The target is a bacterial regulatory protein of the AsnC/Lrp family. Its site spans helices, strands and the loops between them, with a mixture of charged, polar and hydrophobic side chains.

Target sequence: MEARAYVLIEAESGKIGEVLTALRAIDGLIAVDAVTGPYDIVATVQTPDPRQIGRLVMSEIHAISGIKRTITCMVIG

The binder is an antibody Fv, which starts as: VH: QVQLVQSGAEVKKPGASVKVSCKASGYTFTSYFMHWVRQAPGQGLEWMGYIYPFVGKTKYNEKFRGKATMTSDTSASTAYMELSSLRSDDTAVYYCARREFEAPYLDYWGQGTTVTVSS VL: DIVMTQSPSTLSASVGDRVTITCKASQDIKNRLAWYQQKPGKAPKLLISDATTLQSGVPSRFSGSGSGTEFTLTISSLQPDDFATYFCQQHMKVLFTFGQGTKLEIK

Computed backbone of the complex, before any changes:
Amino acid sequence: MEARAYVLIEAESGKIGEVLTALRAIDGLIAVDAVTGPYDIVATVQTPDPRQIGRLVMSEIHAISGIKRTITCMVIG
Amino acid sequence: QVQLVQSGAEVKKPGASVKVSCKASGYTFTSYFMHWVRQAPGQGLEWMGYIYPFVGKTKYNEKFRGKATMTSDTSASTAYMELSSLRSDDTAVYYCARREFEAPYLDYWGQGTTVTVSS
Amino acid sequence: DIVMTQSPSTLSASVGDRVTITCKASQDIKNRLAWYQQKPGKAPKLLISDATTLQSGVPSRFSGSGSGTEFTLTISSLQPDDFATYFCQQHMKVLFTFGQGTKLEIK
């Protein structure tokens, strides 16, 4: 079962550039964009297995210093 | 069981191109990255890049950008690497190697494809 | 790029010996190091990931240790089948880099 998600990322003050650079190095992310609004960055992941999304968020995204919080939005439509 | 079977040895002249194949079996091809690693005669291992077959995303070691092109055919569970404008220093054994989505080490390797470039 | 340096380049030892191969990283890579074995004419085979995690089917005489910038691969009792070249690889950053290799020769 394929899955796509948007990970909404809030960076610590002054850390957006460092977090962007680190996120763009993650091979599992197909897009990483700085955005306006309540979050600073949106990362896109698309996989044939939704469990890979969870593992990527827990093991790679959460390991980046300078991230304040994340919300994973699974695509449903 | 996981198996990566590569195409046979190639002898090419300078300026030609070659396309190496790597057929995967025993796992879900699109769930893993496929990496390419070269080993020149008597030398160590050099990482060339990868393809993520599910969406066709690639990443190249900058040294090989423009030299190597990595593609895949998901219906055939096969990864390809094409080397263009071959020179004598492209003579090497080329390996495909699988990487789990979040684990950045190469757990299964193809048998290697020897590419010899000679005039 | 993270430079990986192995020592020694060649190691001669007898069956039954305890051997140690060292790998040094040019910067802190935490535990993100893998070890590979390559026999002549064959593809590399993954032995150890994350510095210490032994892969399935790998004999228990192989072990890894270290963190940060210095790592070791140990074979506790060398067997004839262990004649090979050993490579370390950092997996901290996607631009993977390998050590230059250590050739283990059995007397």
């Amino acid at each position: 079962m394929e899955a796509r998600a948007y990970v909404l990322i809030e960076a610590e003050s002054g850390k957006i550039g460092e977090v962007l650079t680190a996120l763009r190095a993650i091979d599992g992310l197909i897009a990483v964009d700085a955005v306006t609004g309540p979050y600073d960055i949106v990362a896109t992941v698309q996989t044939p297995d939704p469990r890979q999304i969870g593992r990527l968020v827990m093991s790679e995204i959460h390991a980046i210093s300078g991230i304040k919080r994340t919300i994973t939005c699974m695509v449903i439509g | 069981q996981v198996q990566l079977v590569q195409s046979g040895a190639e002898v090419k002249k300078p300026g030609a191109s070659v396309k190496v194949s790597c057929k995967a079996s025993g796992y879900t091809f699109t769930s893993y990255f496929m990496h390419w690693v070269r080993q020149a005669p008597g030398q160590g291992l050099e990482w060339m890049g990868y393809i993520y077959p599910f969406v066709g995303k690639t990443k190249y070691n900058e040294k090989f950008r423009g030299k190597a092109t990595m593609t895949s055919d998901t219906s055939a569970s096969t990864a390809y690497m094409e080397l263009s404008s071959l020179r004598s220093d492209d003579t090497a054994v080329y390996y495909c190697a699988r990487r789990e989505f979040e684990a950045p080490y190469l757990d299964y390797w193809g048998q290697g494809t020897t590419v010899t470039v000679s005039s | 790029d993270i430079v990986m340096t192995q020592s020694p380049s060649t190691l001669s030892a007898s069956v039954g010996d305890r051997v140690t191969i060292t790998c040094k990283a040019s910067q802190d890579i935490k535990n993100r190091l893998a070890w590979y074995q390559q026999k002549p004419g064959k593809a590399p085979k993954l032995l150890i990931s994350d510095a210490t995690t032994l892969q399935s089917g790998v004999p228990s005489r192989f072990s890894g240790s270290g963190s940060g910038t210095e790592f070791t691969l140990t074979i506790s009792s060398l067997q004839p089948d262990d004649f090979a070249t050993y490579f370390c690889q950092q997996h901290m950053k996607v631009l993977f880099t390998f050590g230059q290799g250590t050739k283990l020769e059995i007397k």

Numbering is sequential along each chain, and binder residues are marked VH or VL. All structures and binding outcomes here are computed, not measured. Each step is compared with the reference, the best design so far.

We begin with VH p.Ser31Gln/p.Lys59His, in CDR-H1 and CDR-H2. The starting Fv cannot be placed reliably on the target, so neither original residue has contacts to describe. When it comes to this pair, predicted binding gets worse. The variant has no reliable pose either, leaving the cause open.

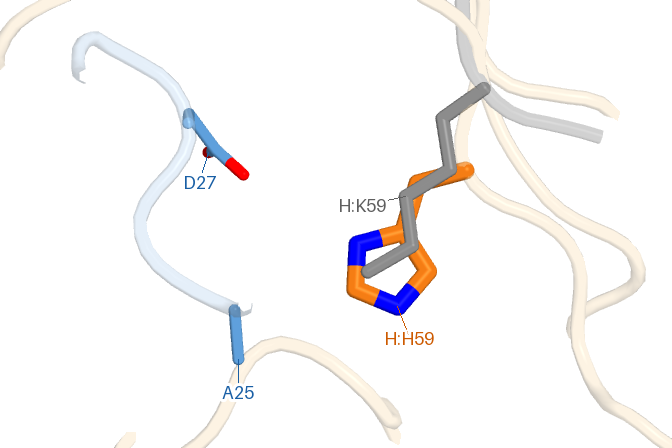
VH p.Lys59His beside target Ala25 and Asp27, with the old side chain gray, the new one orange and target residues blue. Only one of the repeated predictions is pictured each time, with dashes for its possible hydrogen bonds; the description keeps to bonds found in a majority of the models.

Next is VH p.Lys57Asn, in CDR-H2, where the lysine's partners are likewise unknown. For this substitution, the model expects binding to fall. Asparagine gives up reach and charge, but with the pose still unsettled, we cannot tell whether either matters.

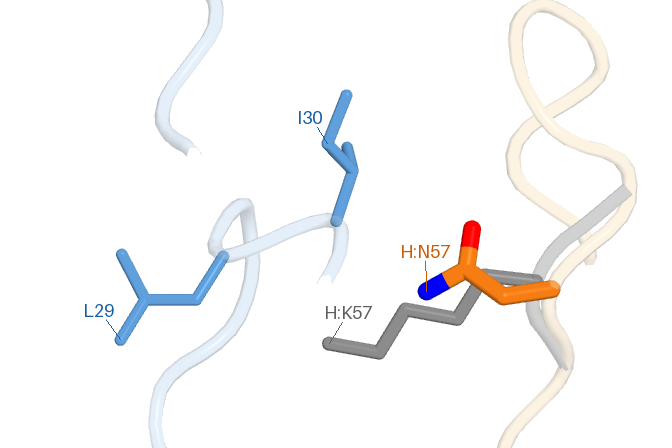
VH p.Lys57Asn near target Leu29 and Ile30, with the old binder laid onto the new pose.

VH p.Glu102Val replaces a CDR-H3 acid, also without assignable contacts. This variant's predicted engagement with the target intensifies greatly, and it becomes the reference. The Fv now adopts a well-defined pose, with the valine against target Arg55, Leu56 and Glu60. A small hydrophobe probably suits the leucine and the arginine's aliphatic stem, whereas glutamate would bring its charge close to target Glu60.

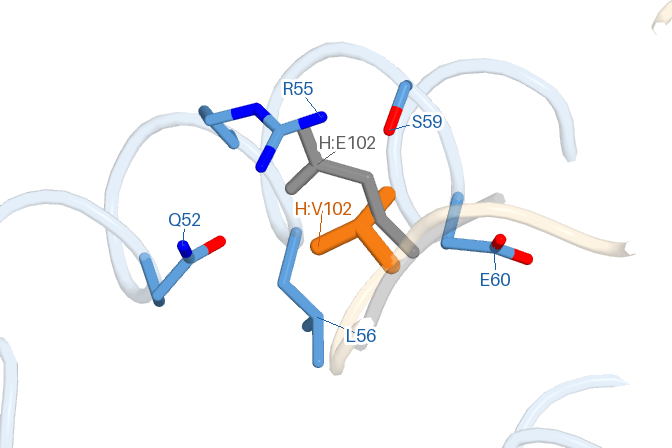
VH p.Glu102Val with target Gln52, Arg55, Leu56, Ser59 and Glu60.

In VH p.Ser31Arg/p.Pro104His, the outgoing serine only grazes target Pro48, and the CDR-H3 proline makes no lasting contact. The modelled grip is tighter than before, so both substitutions are carried forward. The arginine lies against target Pro48 and Asp49, forming a salt bridge to Asp49 and a backbone hydrogen bond to target Gln52. The histidine hydrogen-bonds to target Glu60. Together, these gains apparently outweigh the arginine's proximity to target Arg51 and the lost packing of VH Phe101 with target Thr47 and VH Val102 with target Glu60.

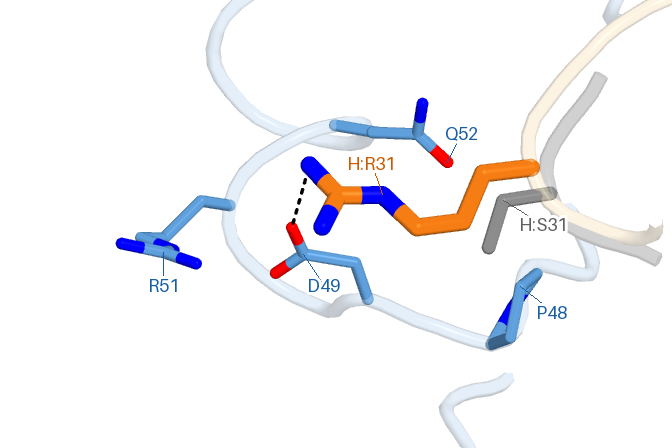
VH p.Ser31Arg with target Pro48, Asp49, Arg51 and Gln52.

VH p.Arg31Ile/p.Phe54Asp exchanges that arginine and a CDR-H2 phenylalanine resting on target Glu2, Gln46, Thr47 and Pro48. Here, predicted binding gets much worse, and the pose becomes uncertain. Losing the arginine's contacts, removing the ring and putting an acid near target Glu2 could all contribute.

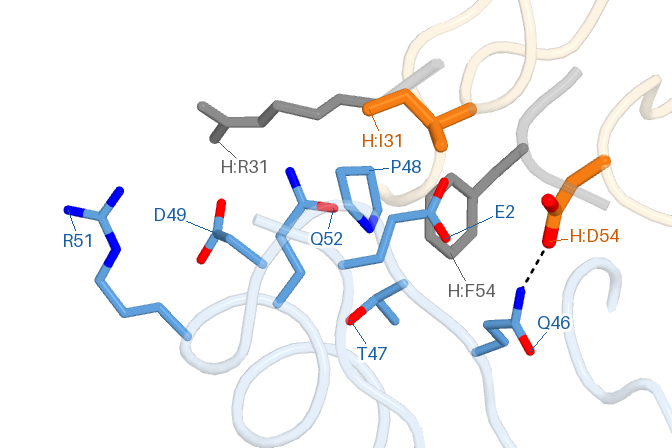
VH p.Arg31Ile/p.Phe54Asp with target Glu2, Gln46 to Asp49, Arg51 and Gln52.

VH p.Arg31Asn changes only the arginine, with its contacts to target Pro48, Asp49 and Gln52. The model expects binding to fall. Asparagine retains just the Pro48 contact, although VH Phe101 regains target Thr47. This suggests that the arginine's length and charge are useful despite the like charge nearby.

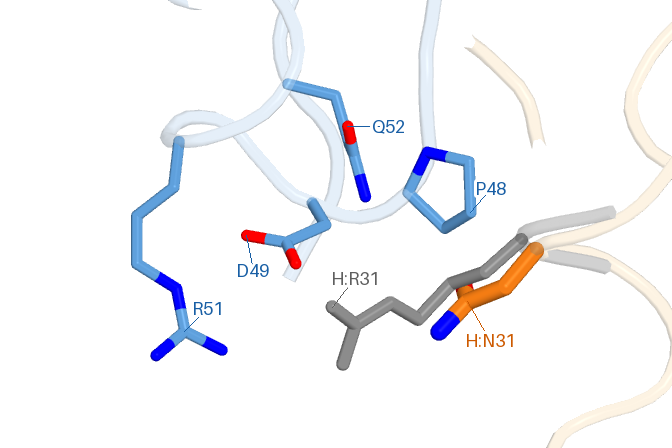
VH p.Arg31Asn with target Pro48, Asp49, Arg51 and Gln52.

VH p.Tyr52Arg replaces a CDR-H2 tyrosine that hydrogen-bonds to the backbone of target Gln46. Engagement is predicted to fade sharply. The arginine keeps that bond, but its neighbours change: VH Arg31 loses its packing with target Asp49 and its bond to target Gln52, and VH Phe54 leaves target Gln46. VH Phe101 picks up target Thr47 and Pro48, evidently too little to compensate. The tyrosine ring probably helps seat the surrounding loops.

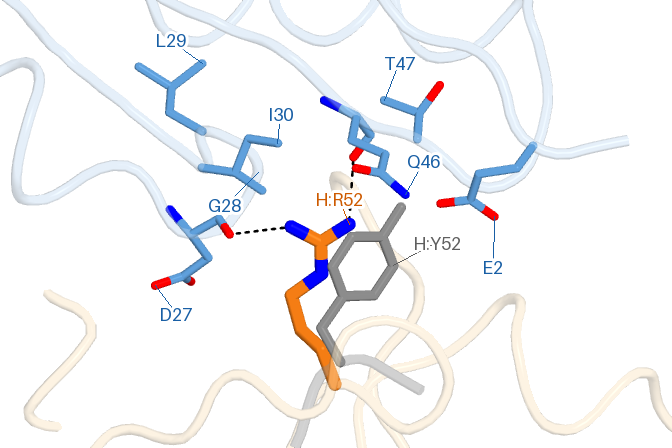
VH p.Tyr52Arg with target Glu2, Asp27 to Ile30, Gln46 and Thr47.

VH p.Phe54Glu/p.Lys59Asp substitutes acids for the ring beside target Glu2 and Pro48 and for a lysine salt-bridged to target Asp27. The computed grip is far looser than before, and no dependable pose remains. Each new acid would face a target acid, so repulsion is plausible, alongside lost packing, but the two substitutions cannot be separated.

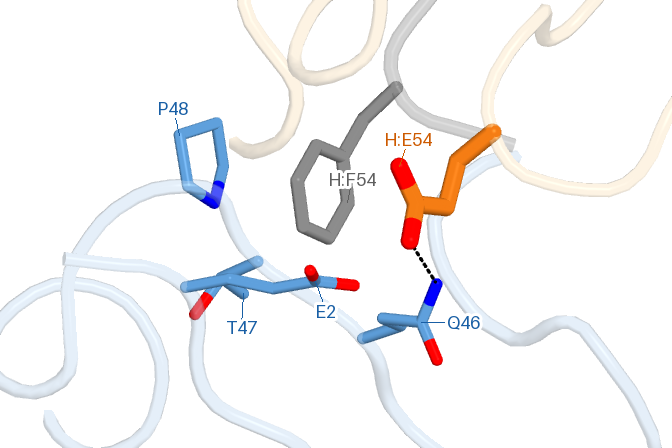
VH p.Phe54Glu with target Glu2, Gln46, Thr47 and Pro48.

VH p.Phe33Lys alters a CDR-H1 ring lying against target Asp27. With this substitution, predicted binding gets much worse, and the Fv can no longer be placed with confidence. Lysine might seem a natural partner for aspartate, but the position probably needs the ring's shape more than another charge.

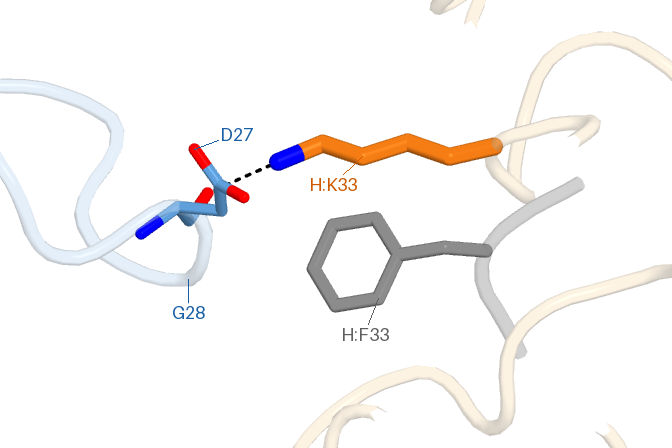
VH p.Phe33Lys with target Asp27 and Gly28.

VH p.Phe54Leu puts an aliphatic side chain where the ring covers target Glu2, Gln46, Thr47 and Pro48. The model expects binding to drop. Leucine touches the same residues and VH Phe101 gains target Thr47, but VH Lys59 loses its bridge to target Asp27. Hydrophobicity alone seems insufficient, and a broad, flat ring may fit this surface better.

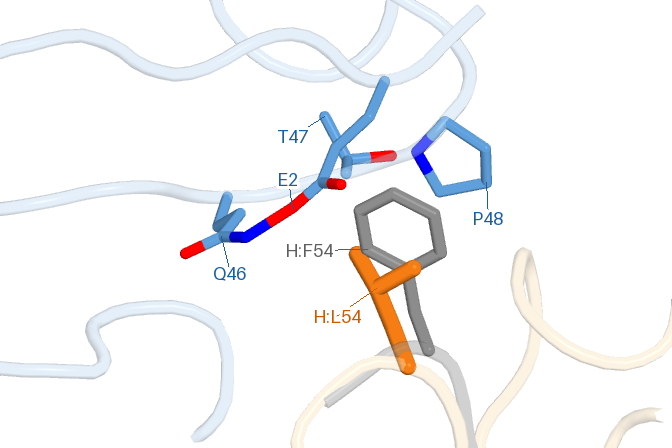
VH p.Phe54Leu with target Glu2, Gln46, Thr47 and Pro48.

VH p.Thr30Tyr enlarges a CDR-H1 residue that just brushes target Pro48. Predicted engagement fades markedly. The tyrosine packs against that proline, VH Val55 reaches target Ile30 and VH Phe101 reaches target Thr47, while VH Arg31 loses its backbone bond to target Gln52. The added bulk may displace the loop, though these contacts hardly explain so large a loss.

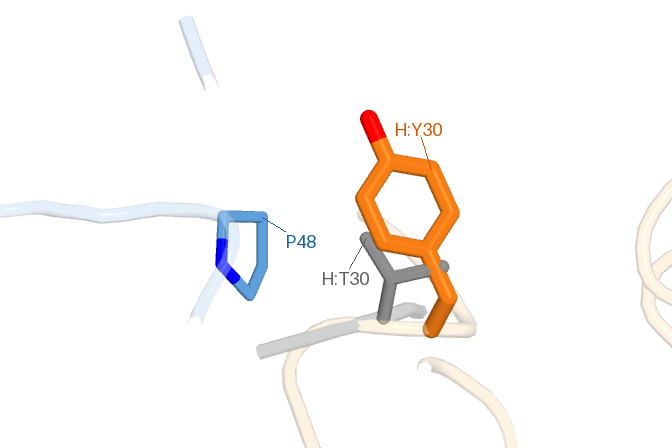
VH p.Thr30Tyr with target Pro48.

VL p.Val94Gly removes a CDR-L3 side chain in glancing contact with target Ala25 and Asp27. The modelled grip is tighter than before, and this variant becomes the reference. Glycine merely skims target Ala25, so no new contact accounts for the gain. Relief of crowding or a freer backbone is possible.

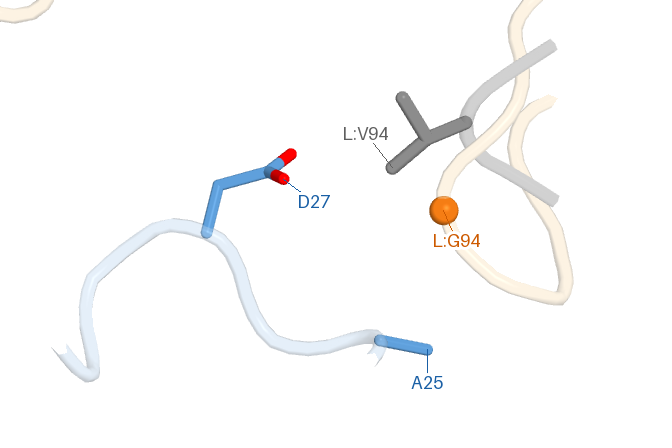
VL p.Val94Gly with target Ala25 and Asp27.

VH p.Arg99His/VL p.Hi​s91Lys moves a positive charge from CDR-H3 to CDR-L3. The arginine packs against target Asp27 and salt-bridges to it, while the VL histidine scarcely reaches it. For this pair, predicted binding gets worse. The new VH histidine preserves the packing and the VL lysine forms its own bridge, but those from VH positions 99 and 59 are gone. The original arrangement of charges seems to hold this aspartate better.

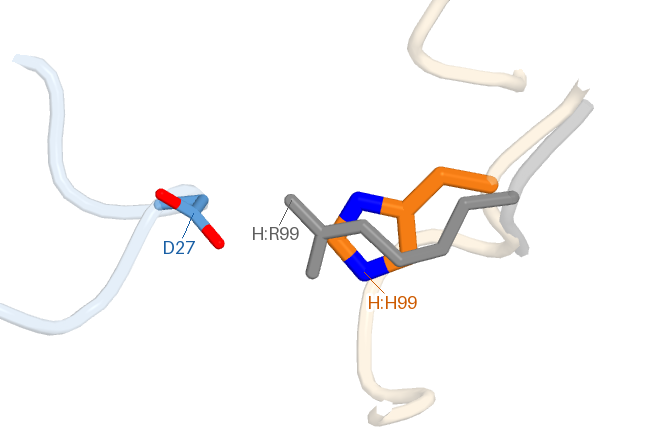
VH p.Arg99His with target Asp27.

VH p.Phe54Ser/p.Val102Leu changes the ring over target Glu2 and Gln46 to Pro48, together with the valine on target Arg55 and Leu56. The model expects binding to fall steeply. Leucine keeps the valine's partners, while serine trades the ring's packing for hydrogen bonds to target Glu2 and Gln46. VH Tyr52 loses its bond to target Gln46, and VH Arg31 its packing with target Asp49 and bond to Gln52. New contacts from VH Phe101 and VL His91 do not make up the difference. The other substitutions at VH position 54 make the missing ring the likelier cause, but leucine is not tested alone.

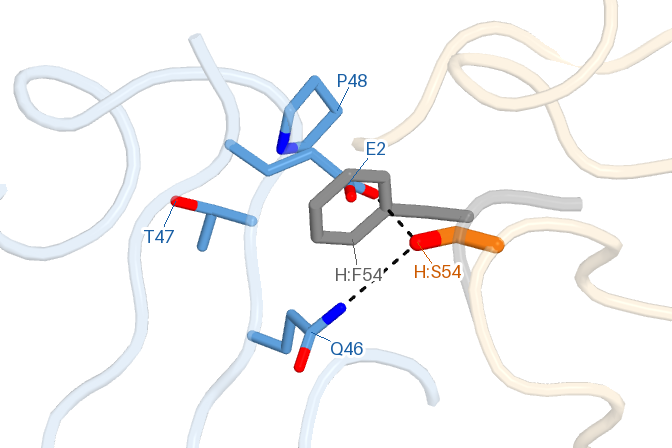
VH p.Phe54Ser with target Glu2, Gln46, Thr47 and Pro48.

VH p.Val102Tyr places an aromatic ring where valine meets target Arg55 and Leu56. Engagement is predicted to fade. Tyrosine packs against and hydrogen-bonds to target Arg55 but gives up Leu56, and VH Glu100 loses its salt bridge to that arginine. The ring is probably too large to sit where valine does.

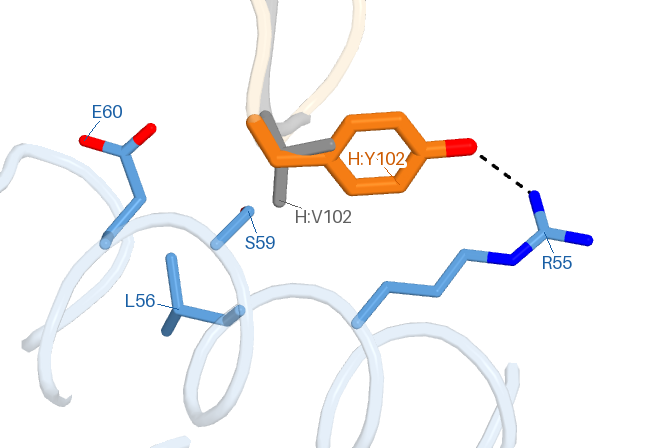
VH p.Val102Tyr with target Arg55, Leu56, Ser59 and Glu60.

The best design of the series carries VH p.Ser31Arg/p.Glu102Val/p.Pro104His and VL p.Val94Gly. It has a confidently modelled interface and is predicted to bind far better than the start.

Its sequence is: VH: QVQLVQSGAEVKKPGASVKVSCKASGYTFTRYFMHWVRQAPGQGLEWMGYIYPFVGKTKYNEKFRGKATMTSDTSASTAYMELSSLRSDDTAVYYCARREFVAHYLDYWGQGTTVTVSS VL: DIVMTQSPSTLSASVGDRVTITCKASQDIKNRLAWYQQKPGKAPKLLISDATTLQSGVPSRFSGSGSGTEFTLTISSLQPDDFATYFCQQHMKGLFTFGQGTKLEIK

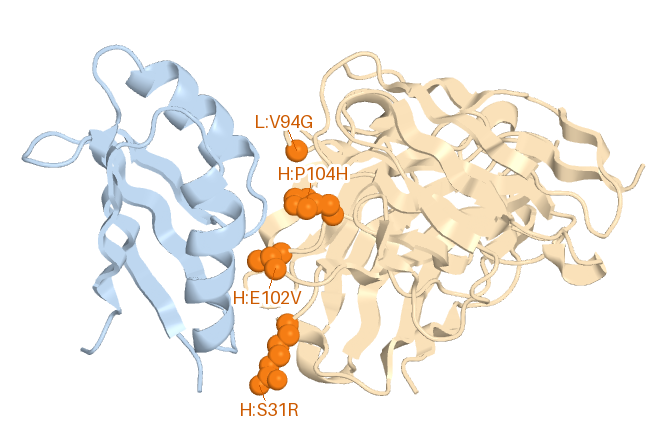
The final complex, with the target pale blue, the binder pale orange and side chains that differ from the start as orange spheres.

On the target's helical face, the predictions favor a compact hydrophobe at VH position 102, against target Arg55 and Leu56, with valine preferred to glutamate or tyrosine. Beside it, VH Phe101 covers target Gly28, Val45, Gln52 and Leu56. Polar partners surround this patch: VH Glu100 for target Arg55, and VH His104 and VL Arg32 for target Glu60.

Around target Asp27, they favor positive charges at VH Lys59 and Arg99 and aromatic rings at VH Phe33 and Tyr50, with VH Lys57 bonding to the target backbone. Along target Gln46 to Asp49, they favor the rings of VH Tyr52 and Phe54 and the long side chain of VH Arg31, whose packing and backbone bond persist in the final model although its salt bridge does not.

The predictions also prefer the smaller residue at VH position 30 and VL position 94. The things to avoid are acids facing the target's acids, charged or small polar replacements for the interface rings, and added bulk that gains a contact at the expense of a neighbour's.